The site on TolA, a cell envelope integrity protein from Rheinheimera pacifica, poses a problem of mixed chemistry. Its loops, strands and helices set charged side chains beside nonpolar ones and exposed backbone. An antibody Fv must cover the nonpolar parts while giving partners to the polar groups it takes out of water.

Target sequence: MIELVFSLLLAAPELEKKYEYCYKPNRCQMVNAVVYNTVLIRNQIQKFKPVLPAGLTCMVNLKLSPDGGITSISALNCDPQYSAMIIKGIVSASPFEMIPEAYSHVYDINLTISH

Starting Fv: VH: QVQLVQSGAEVKKPGSSVKVSCKASGGSYSDQKIGWVRQAPGQGLEWVGSVRIFVDLPNYARKFQGRVTITADKSSNIAYMELTSLRFEDTAVYYCARIRFYWRRSDGPRSFSITLVWGQGTTVTVSS VL: QSALTQPPSASGSPGQSVTISCTGTYNDIGKYVSVSWYQQHAGKVPKLMIFEDSKRPSGVPDRFSGSKSGNTASLTVSGLQAEDEADYYCSSADSKNKYVVFGGGTKLTVL

Backbone model:
Amino acid sequence: MIELVFSLLLAAPELEKKYEYCYKPNRCQMVNAVVYNTVLIRNQIQKFKPVLPAGLTCMVNLKLSPDGGITSISALNCDPQYSAMIIKGIVSASPFEMIPEAYSHVYDINLTISH
Amino acid sequence: QVQLVQSGAEVKKPGSSVKVSCKASGGSYSDQKIGWVRQAPGQGLEWVGSVRIFVDLPNYARKFQGRVTITADKSSNIAYMELTSLRFEDTAVYYCARIRFYWRRSDGPRSFSITLVWGQGTTVTVSS
Amino acid sequence: QSALTQPPSASGSPGQSVTISCTGTYNDIGKYVSVSWYQQHAGKVPKLMIFEDSKRPSGVPDRFSGSKSGNTASLTVSGLQAEDEADYYCSSADSKNKYVVFGGGTKLTVL
Repeated sequence: MIELVFSLLLAAPELEKKYEYCYKPNRCQMVNAVVYNTVLIRNQIQKFKPVLPAGLTCMVNLKLSPDGGITSISALNCDPQYSAMIIKGIVSASPFEMIPEAYSHVYDINLTISH
Repeated sequence: QVQLVQSGAEVKKPGSSVKVSCKASGGSYSDQKIGWVRQAPGQGLEWVGSVRIFVDLPNYARKFQGRVTITADKSSNIAYMELTSLRFEDTAVYYCARIRFYWRRSDGPRSFSITLVWGQGTTVTVSS
Repeated sequence: QSALTQPPSASGSPGQSVTISCTGTYNDIGKYVSVSWYQQHAGKVPKLMIFEDSKRPSGVPDRFSGSKSGNTASLTVSGLQAEDEADYYCSSADSKNKYVVFGGGTKLTVL
């Protein structure tokens, strides 16, 4: 299970452009750029899903460049035995798709990874 | 602007090993991926493998698996490629390259893209 | 590892146009993967000529153009000049495993 927790998602009502996100082929909804970019990042990390033993969680801070490259990654609350494996998994998922107008809102991400 | 400076030319005997260095400067230090590409005389470009410097995460082409070791020293921004059990056909120019993988969305569908910035090359000659 | 096919050679006379093809499978240069092109003069390092299928880096003349249709990318050199004689490589990536993929190269001769 991978849950994305942004450090502080400032509401940005001035984000006018909407993006169509389809969670199933014929089930779509319109979302703002921040929500859309969050989903893109989460789905990409899930393809490289890091695995933890049951009952353990790992929190990781991830900072991104405008091109979606990783500029910083660190374990915040993670058993040292597993932190390197988790970090390598997330690095393998990079680069991430970045929507330019969302960048200032999503460039600093806290990830919570659990079994 | 990323710049790559490689170690000097090497002359080696069959059965020995070579270790080529590649120092990266002038770019982001957090997400640097350094690849190695070789080119035998009169031949095309051949992918050897890569490493992500900041996590020392190597990736090797199947042809070189078992003979190549690609490492990185995060503190110095130097990547290394070591090739063991050298043969005559390993004679080549060995390039390091900074690799950018990224997602671009232009006037069409989004695409996964790649560009390389090349080092000057290191000639490795294997002679008996 | 090479899944990109280029003709081994191409030729043209000064002032003409030459097109070099680069054909791969759907996963190599198809729907979601772009192509870069590199020029290499004898004894020199490769130089990026085209990226993102059709974009030119600063300093590359506009007589070099790139396009892509289906699984085939193309590099066109118009107004052919003697200094265009070089080897040309297409390149793409495996998006999942992050491997670099090269074509076999095309030797362009200016007649």

All structures and binding effects here come from computational prediction, not laboratory measurement. H: and L: mark the antibody's heavy and light chains, target residues have no prefix, and numbering is sequential along each chain. Each candidate is made from, and compared with, the working design, meaning the best one so far.

## Candidate 1

H:D31, in CDR-H1, rests against G69 and I70 and shares a backbone hydrogen bond with I70. Is H:D31V expected to enhance or reduce affinity?

Prediction: It is expected to reduce it. No reliable pose emerges. Valine has the same backbone bonding groups as aspartate, so the old contacts do not explain the loss.

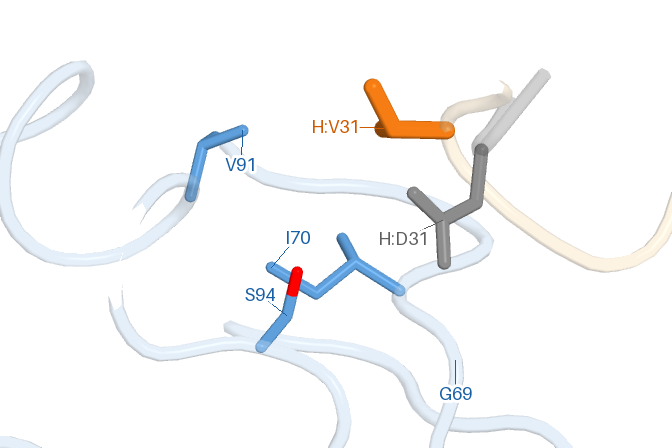
H:D31V beside G69, I70, V91 and S94, with the old side chain gray, the new one orange and target residues blue. Only one of the repeated predictions is pictured each time, with dashes for its possible hydrogen bonds; the text goes by what most predictions agree on, which may be fewer bonds.

## Candidate 2

L:K96, in CDR-L3, only grazes F48. Does L:K96L make the Fv a weaker binder?

Prediction: Yes, it is modelled as weaker. Leucine might seem a natural neighbor for phenylalanine, but the complex cannot be placed with confidence, and so faint a contact does not tell us why.

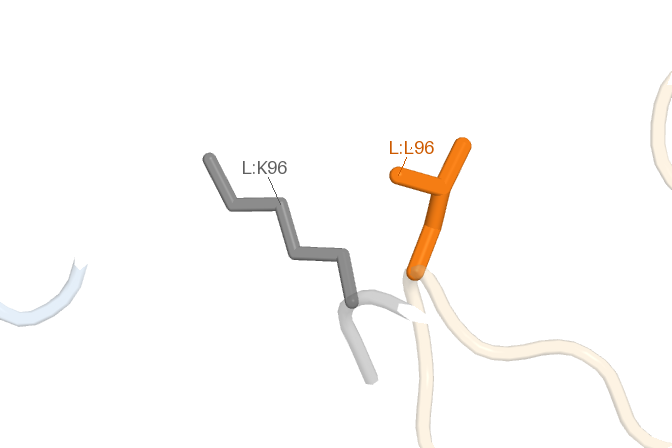
L:K96L, with no target residue near enough to draw.

## Candidate 3

H:Y102, in CDR-H3, lightly brushes D67 and P95. Would dropping H:Y102I from the panel mean missing a better binder?

Prediction: No, computed binding declines, and there is no trustworthy pose. The tyrosine may help shape its loop, though its sparse contacts leave the cause open.

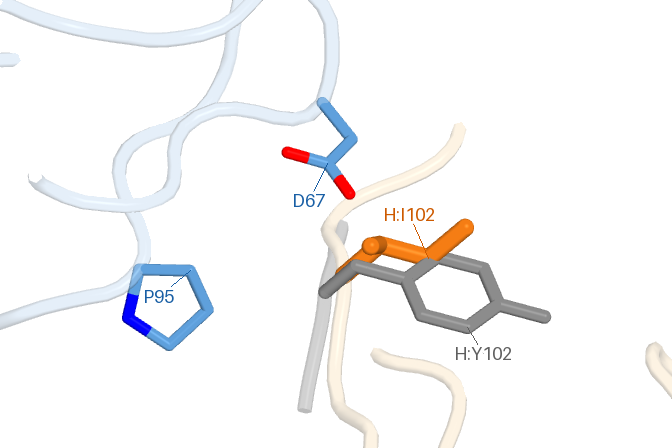
H:Y102I near D67 and P95.

## Candidate 4

H:S30, in CDR-H1, lies against T71 and hydrogen-bonds to its backbone. Is the H:S30V variant a stronger binder?

Prediction: Yes, it is predicted to be far stronger, and it becomes the working design. The pose shifts, and H:V30 settles along I70, T71, S72 and I73, forming a backbone hydrogen bond with I70. H:Y29 gains contact with S65 and D67, while H:D31 loses its packing on I70 and H:R52 its packing on V91. Valine is nonpolar and favors extended backbone, which probably suits this isoleucine-flanked strand.

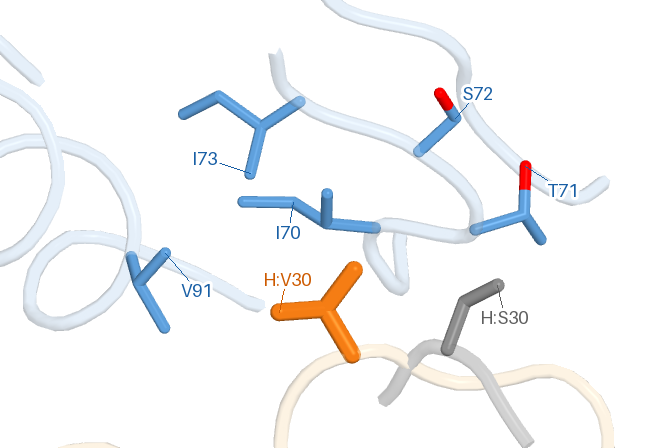
H:S30V with I70, T71, S72, I73 and V91.

## Candidate 5

In the working design, H:F54 of CDR-H2 sits against the helix residues I87 and V91. Should H:F54H enhance or reduce affinity?

Prediction: A reduction is expected. Histidine keeps no stable contact. H:Y29 lets go of D67 and H:V30 of T71, although H:D31 moves onto G69 and I70. A smaller, polar ring is probably a poor cover for this nonpolar patch.

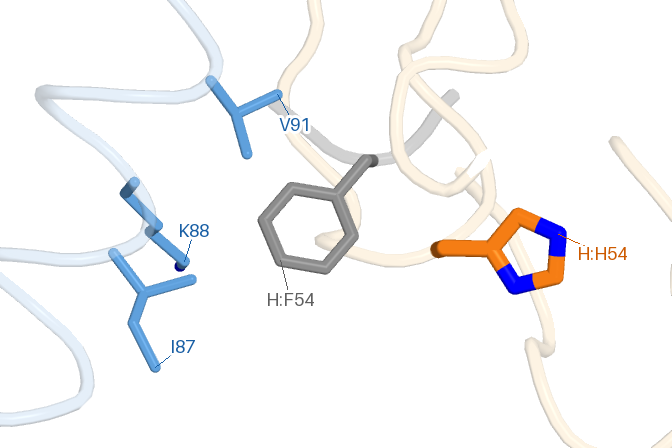
H:F54H beside I87, K88 and V91.

## Candidate 6

H:Y29 lies over S65, D67 and G69, hydrogen-bonding to S65 and D67. H:R110, in CDR-H3, forms a salt bridge with E97. Does H:Y29K/H:R110H weaken binding?

Prediction: Yes, it is predicted to be much weaker. H:K29 finds no lasting partner, even in the acidic D67, and H:H110 merely skims E97 and M98. H:V30 also loses its backbone bond to I70. Losing either the tyrosine ring or the salt bridge could be responsible.

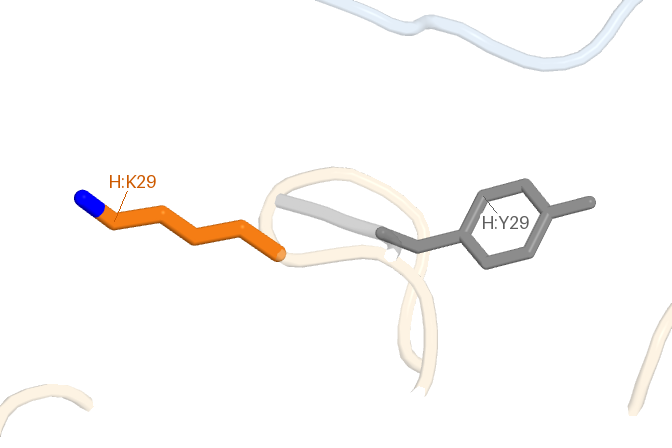
H:Y29K, with the old binder laid onto the new pose and no target residue close enough to draw.

## Candidate 7

H:Y102 now leans on D67, while H:S106, in the same loop, has no consistent target contact. Would leaving out H:Y102H/H:S106I mean missing a better binder?

Prediction: No, modelled binding falls sharply. H:H102 loses D67, and H:I106 only just reaches P100. The result fits a preference for tyrosine at H:102, but the two mutations cannot be separated.

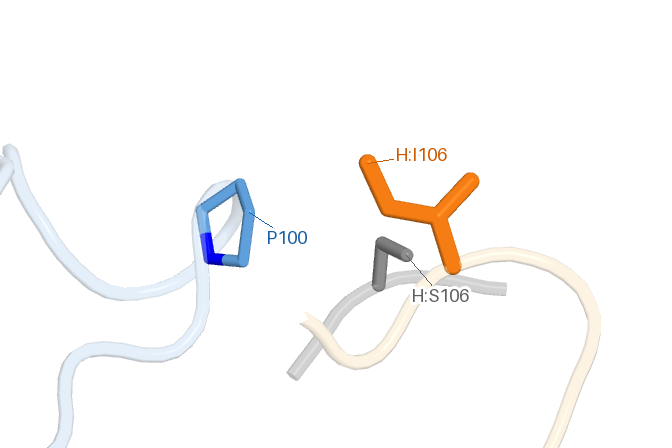
H:S106I near P100.

## Candidate 8

H:V30 covers the stretch from I70 to I73 and bonds to the backbone of I70. Is the H:V30D variant a stronger binder?

Prediction: No, it is computed to be far weaker. The pose moves, and H:D30 hydrogen-bonds to S65 but ends up near the negative D67. H:Y29 loses its hold on both. Lost nonpolar packing and charge repulsion probably outweigh the new bond.

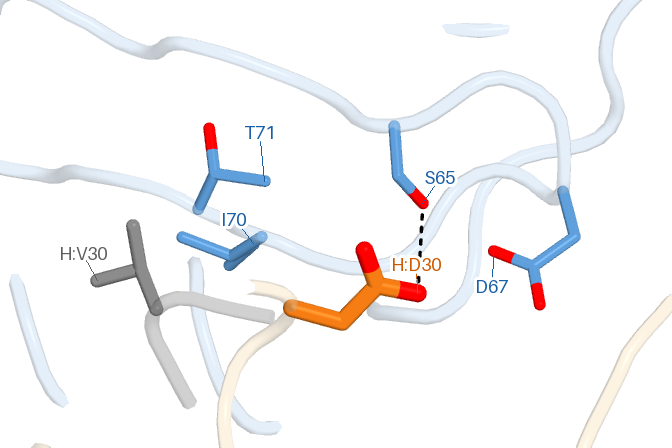
H:V30D with S65, D67, I70 and T71, the old binder laid onto the new pose.

## Candidate 9

H:S28, in CDR-H1, makes glancing contact with I70 and T71. Is H:S28T expected to raise or lower affinity?

Prediction: It is expected to do neither, so the working design stays. Threonine touches the same residues just as lightly, and its extra methyl group apparently finds little to cover.

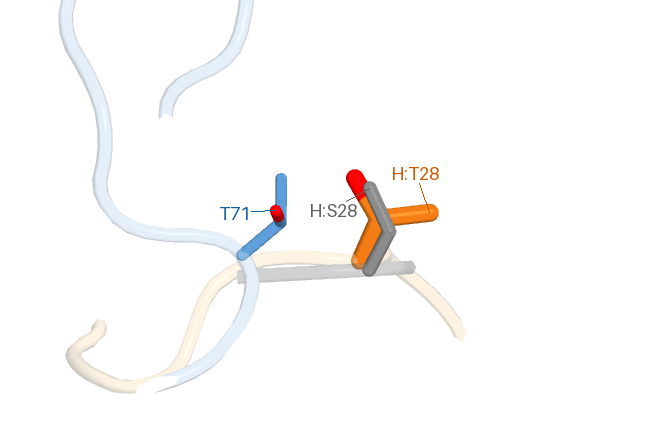
H:S28T beside T71.

## Candidate 10

H:R110 lies against E97 and pairs with its charge. Does H:R110K make the Fv a weaker binder?

Prediction: No, predicted binding is essentially unchanged, and arginine is retained. Lysine preserves both the packing and the salt bridge, suggesting that either long, positive side chain can serve here.

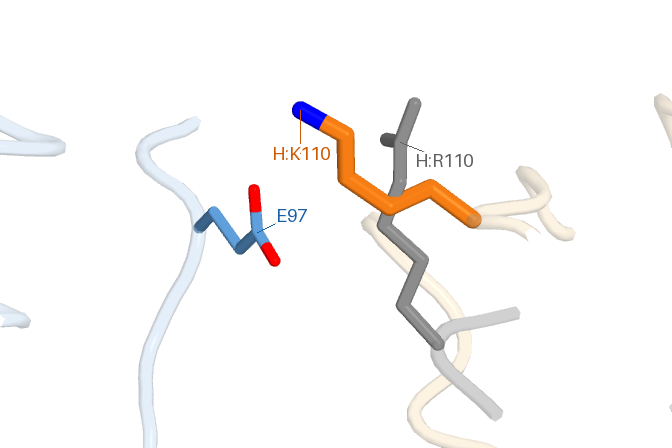
H:R110K beside E97.

## Candidate 11

H:S28 sits at the fringe of I70 and T71, and H:R105, in CDR-H3, has its own salt bridge to E97. Would dropping H:S28D/H:R105K mean missing a better binder?

Prediction: No, it is modelled as binding about the same and is not carried forward. H:D28 rests on T71. H:K105 leaves E97 for Y19 and Y36 and makes a backbone hydrogen bond with M98. H:S106 reaches K17 and P100, but H:Y29 loses packing on S65 and D67. The gains and losses may cancel.

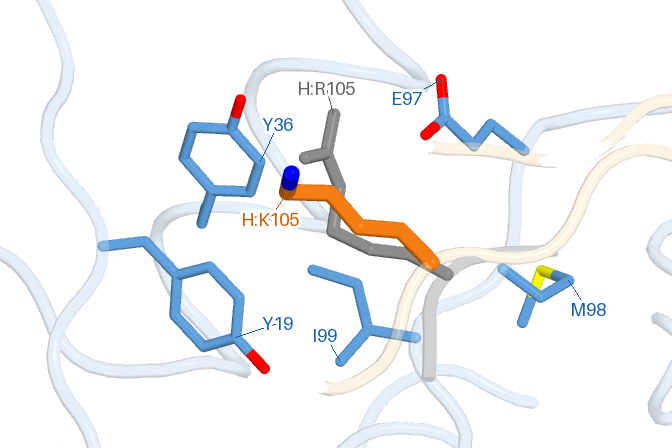
H:R105K with Y19, Y36, E97, M98 and I99.

## Candidate 12

H:Y29 covers S65, D67 and G69, and H:F54 covers I87 and V91. Is the H:Y29S/H:F54M variant a stronger binder?

Prediction: No, it is expected to be much weaker. In a shifted pose, H:S29 has no persistent contact, H:M54 lies on I73 instead of the helix, and H:V30 slips off I70 and S72. Both rings may help seat the Fv, but their separate shares are unknown.

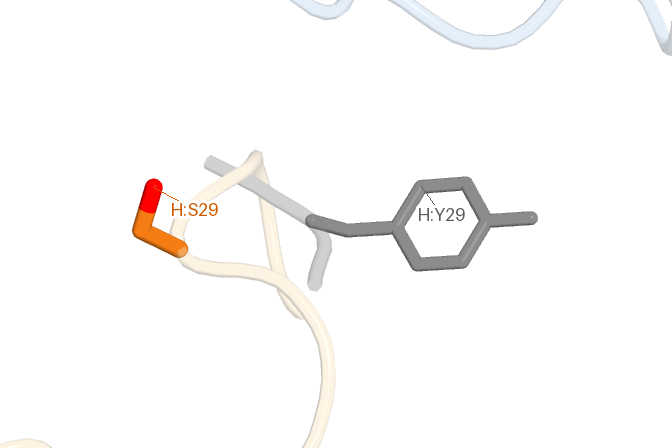
H:Y29S, with the old binder laid onto the new pose and no target residue in drawing range.

## Candidate 13

H:V30 lines the stretch from I70 to I73, and H:Y102 touches D67. Is H:V30S/H:Y102T expected to enhance or reduce affinity?

Prediction: A large reduction is expected, with no dependable pose. Restoring serine undoes the gain of candidate 4, which could account for much of the loss. Threonine's own effect is not isolated.

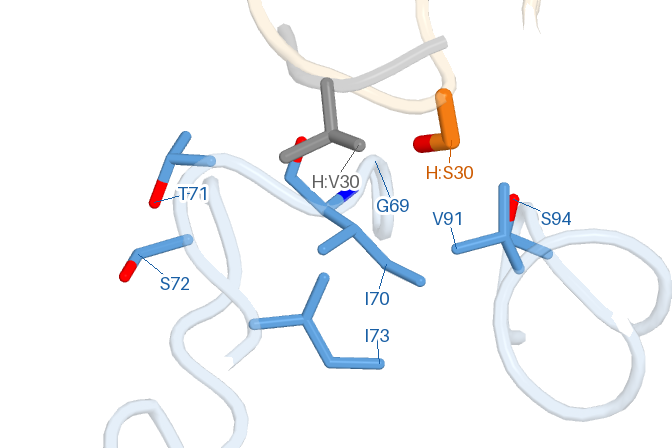
H:V30S with G69, I70, T71, S72, I73, V91 and S94, the variant laid onto the earlier design's pose.

## Candidate 14

H:R104, in CDR-H3, has no regular contact with the target. Does H:R104K weaken binding?

Prediction: No, computed binding stays about level, and the working design stands. Lysine makes no steady contact either, so keeping the charge at this unengaged position probably changes little.

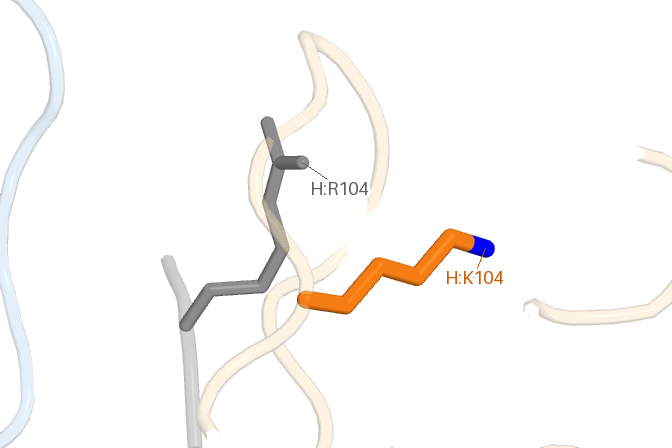
H:R104K, with the old binder laid onto the new pose and no target residue near enough to show.

## Candidate 15

H:F54 presses its ring against I87 and V91. Would omitting H:F54L mean missing a better binder?

Prediction: No, predicted binding drops steeply. Leucine only brushes I73 and V91, while H:V30 loses S72 and I73 and H:Y29 loses packing on D67. Taken with the histidine result, this suggests that the patch needs a broad, nonpolar ring, since neither a polar ring nor an aliphatic side chain replaces it.

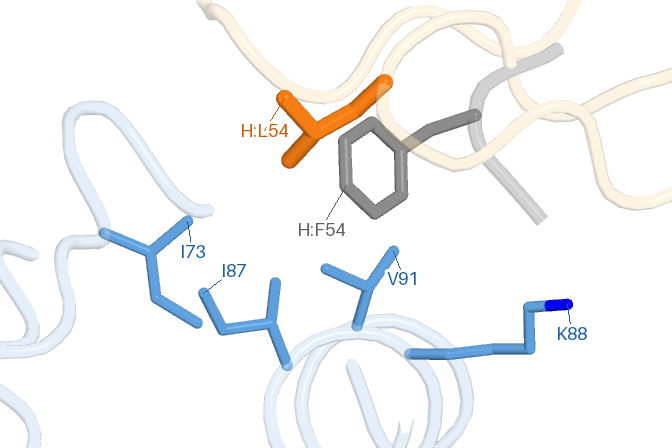
H:F54L with I73, I87, K88 and V91.

## Candidate 16

H:R105 pairs with E97, while L:S95, in CDR-L3, has no stable target contact. Is the H:R105W/L:S95K variant a stronger binder?

Prediction: Yes, it is predicted to be stronger and becomes the working design. H:W105 gives up the salt bridge and spreads across Y19, Y36, L40, I99 and P100. H:D107 gains a salt bridge with K17, and H:R110 loses packing on E97 but keeps the charge pair. Tryptophan's broad ring plausibly suits this aromatic and aliphatic surface. L:K95 stays off the target, though its contribution cannot be excluded because neither mutation is tested alone.

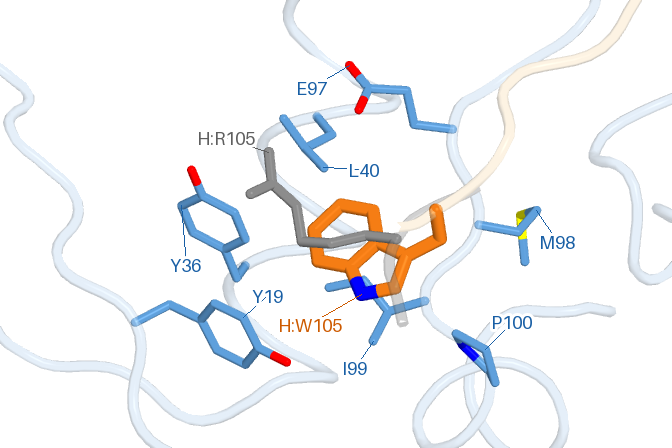
H:R105W with Y19, Y36, L40, E97, M98, I99 and P100.

## What the target wants

The best design overall carries H:S30V/H:R105W/L:S95K. It is predicted to bind far better than the starting Fv, with moderate confidence in the modelled interface.

Final Fv: VH: QVQLVQSGAEVKKPGSSVKVSCKASGGSYVDQKIGWVRQAPGQGLEWVGSVRIFVDLPNYARKFQGRVTITADKSSNIAYMELTSLRFEDTAVYYCARIRFYWRWSDGPRSFSITLVWGQGTTVTVSS VL: QSALTQPPSASGSPGQSVTISCTGTYNDIGKYVSVSWYQQHAGKVPKLMIFEDSKRPSGVPDRFSGSKSGNTASLTVSGLQAEDEADYYCSSADKKNKYVVFGGGTKLTVL

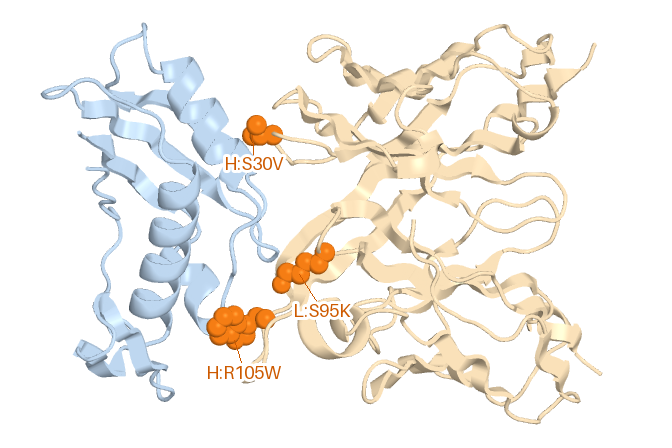
The whole final complex, with the target pale blue, the binder pale orange and side chains that differ from the start as orange spheres.

The predictions favor a heavy-chain interface built on well-fitted nonpolar contacts. The clearest preferences are for valine at H:30, along I70 to I73, and phenylalanine at H:54, against I87 and V91. Tryptophan at H:105 and tyrosines at H:29 and H:102, both beside D67, are also favored, though the evidence comes partly or wholly from paired mutations.

Polar contacts complete the modelled site. H:R100 pairs with D67, H:D107 with K17, and H:R110, where lysine also serves, with E97. H:R52 hydrogen-bonds to the backbone of V91, S92 and S94, while H:V55 lies on the helix and H:W103 on F96 and E97. Of these positions, only H:110 is varied here.

Conservative swaps at H:28 and H:104 make little predicted difference. The predictions argue against serine or aspartate at H:30, against replacing the rings at H:29, H:54 and H:102, and against adding nonpolar side chains indiscriminately, as H:D31V and L:K96L illustrate in the starting design.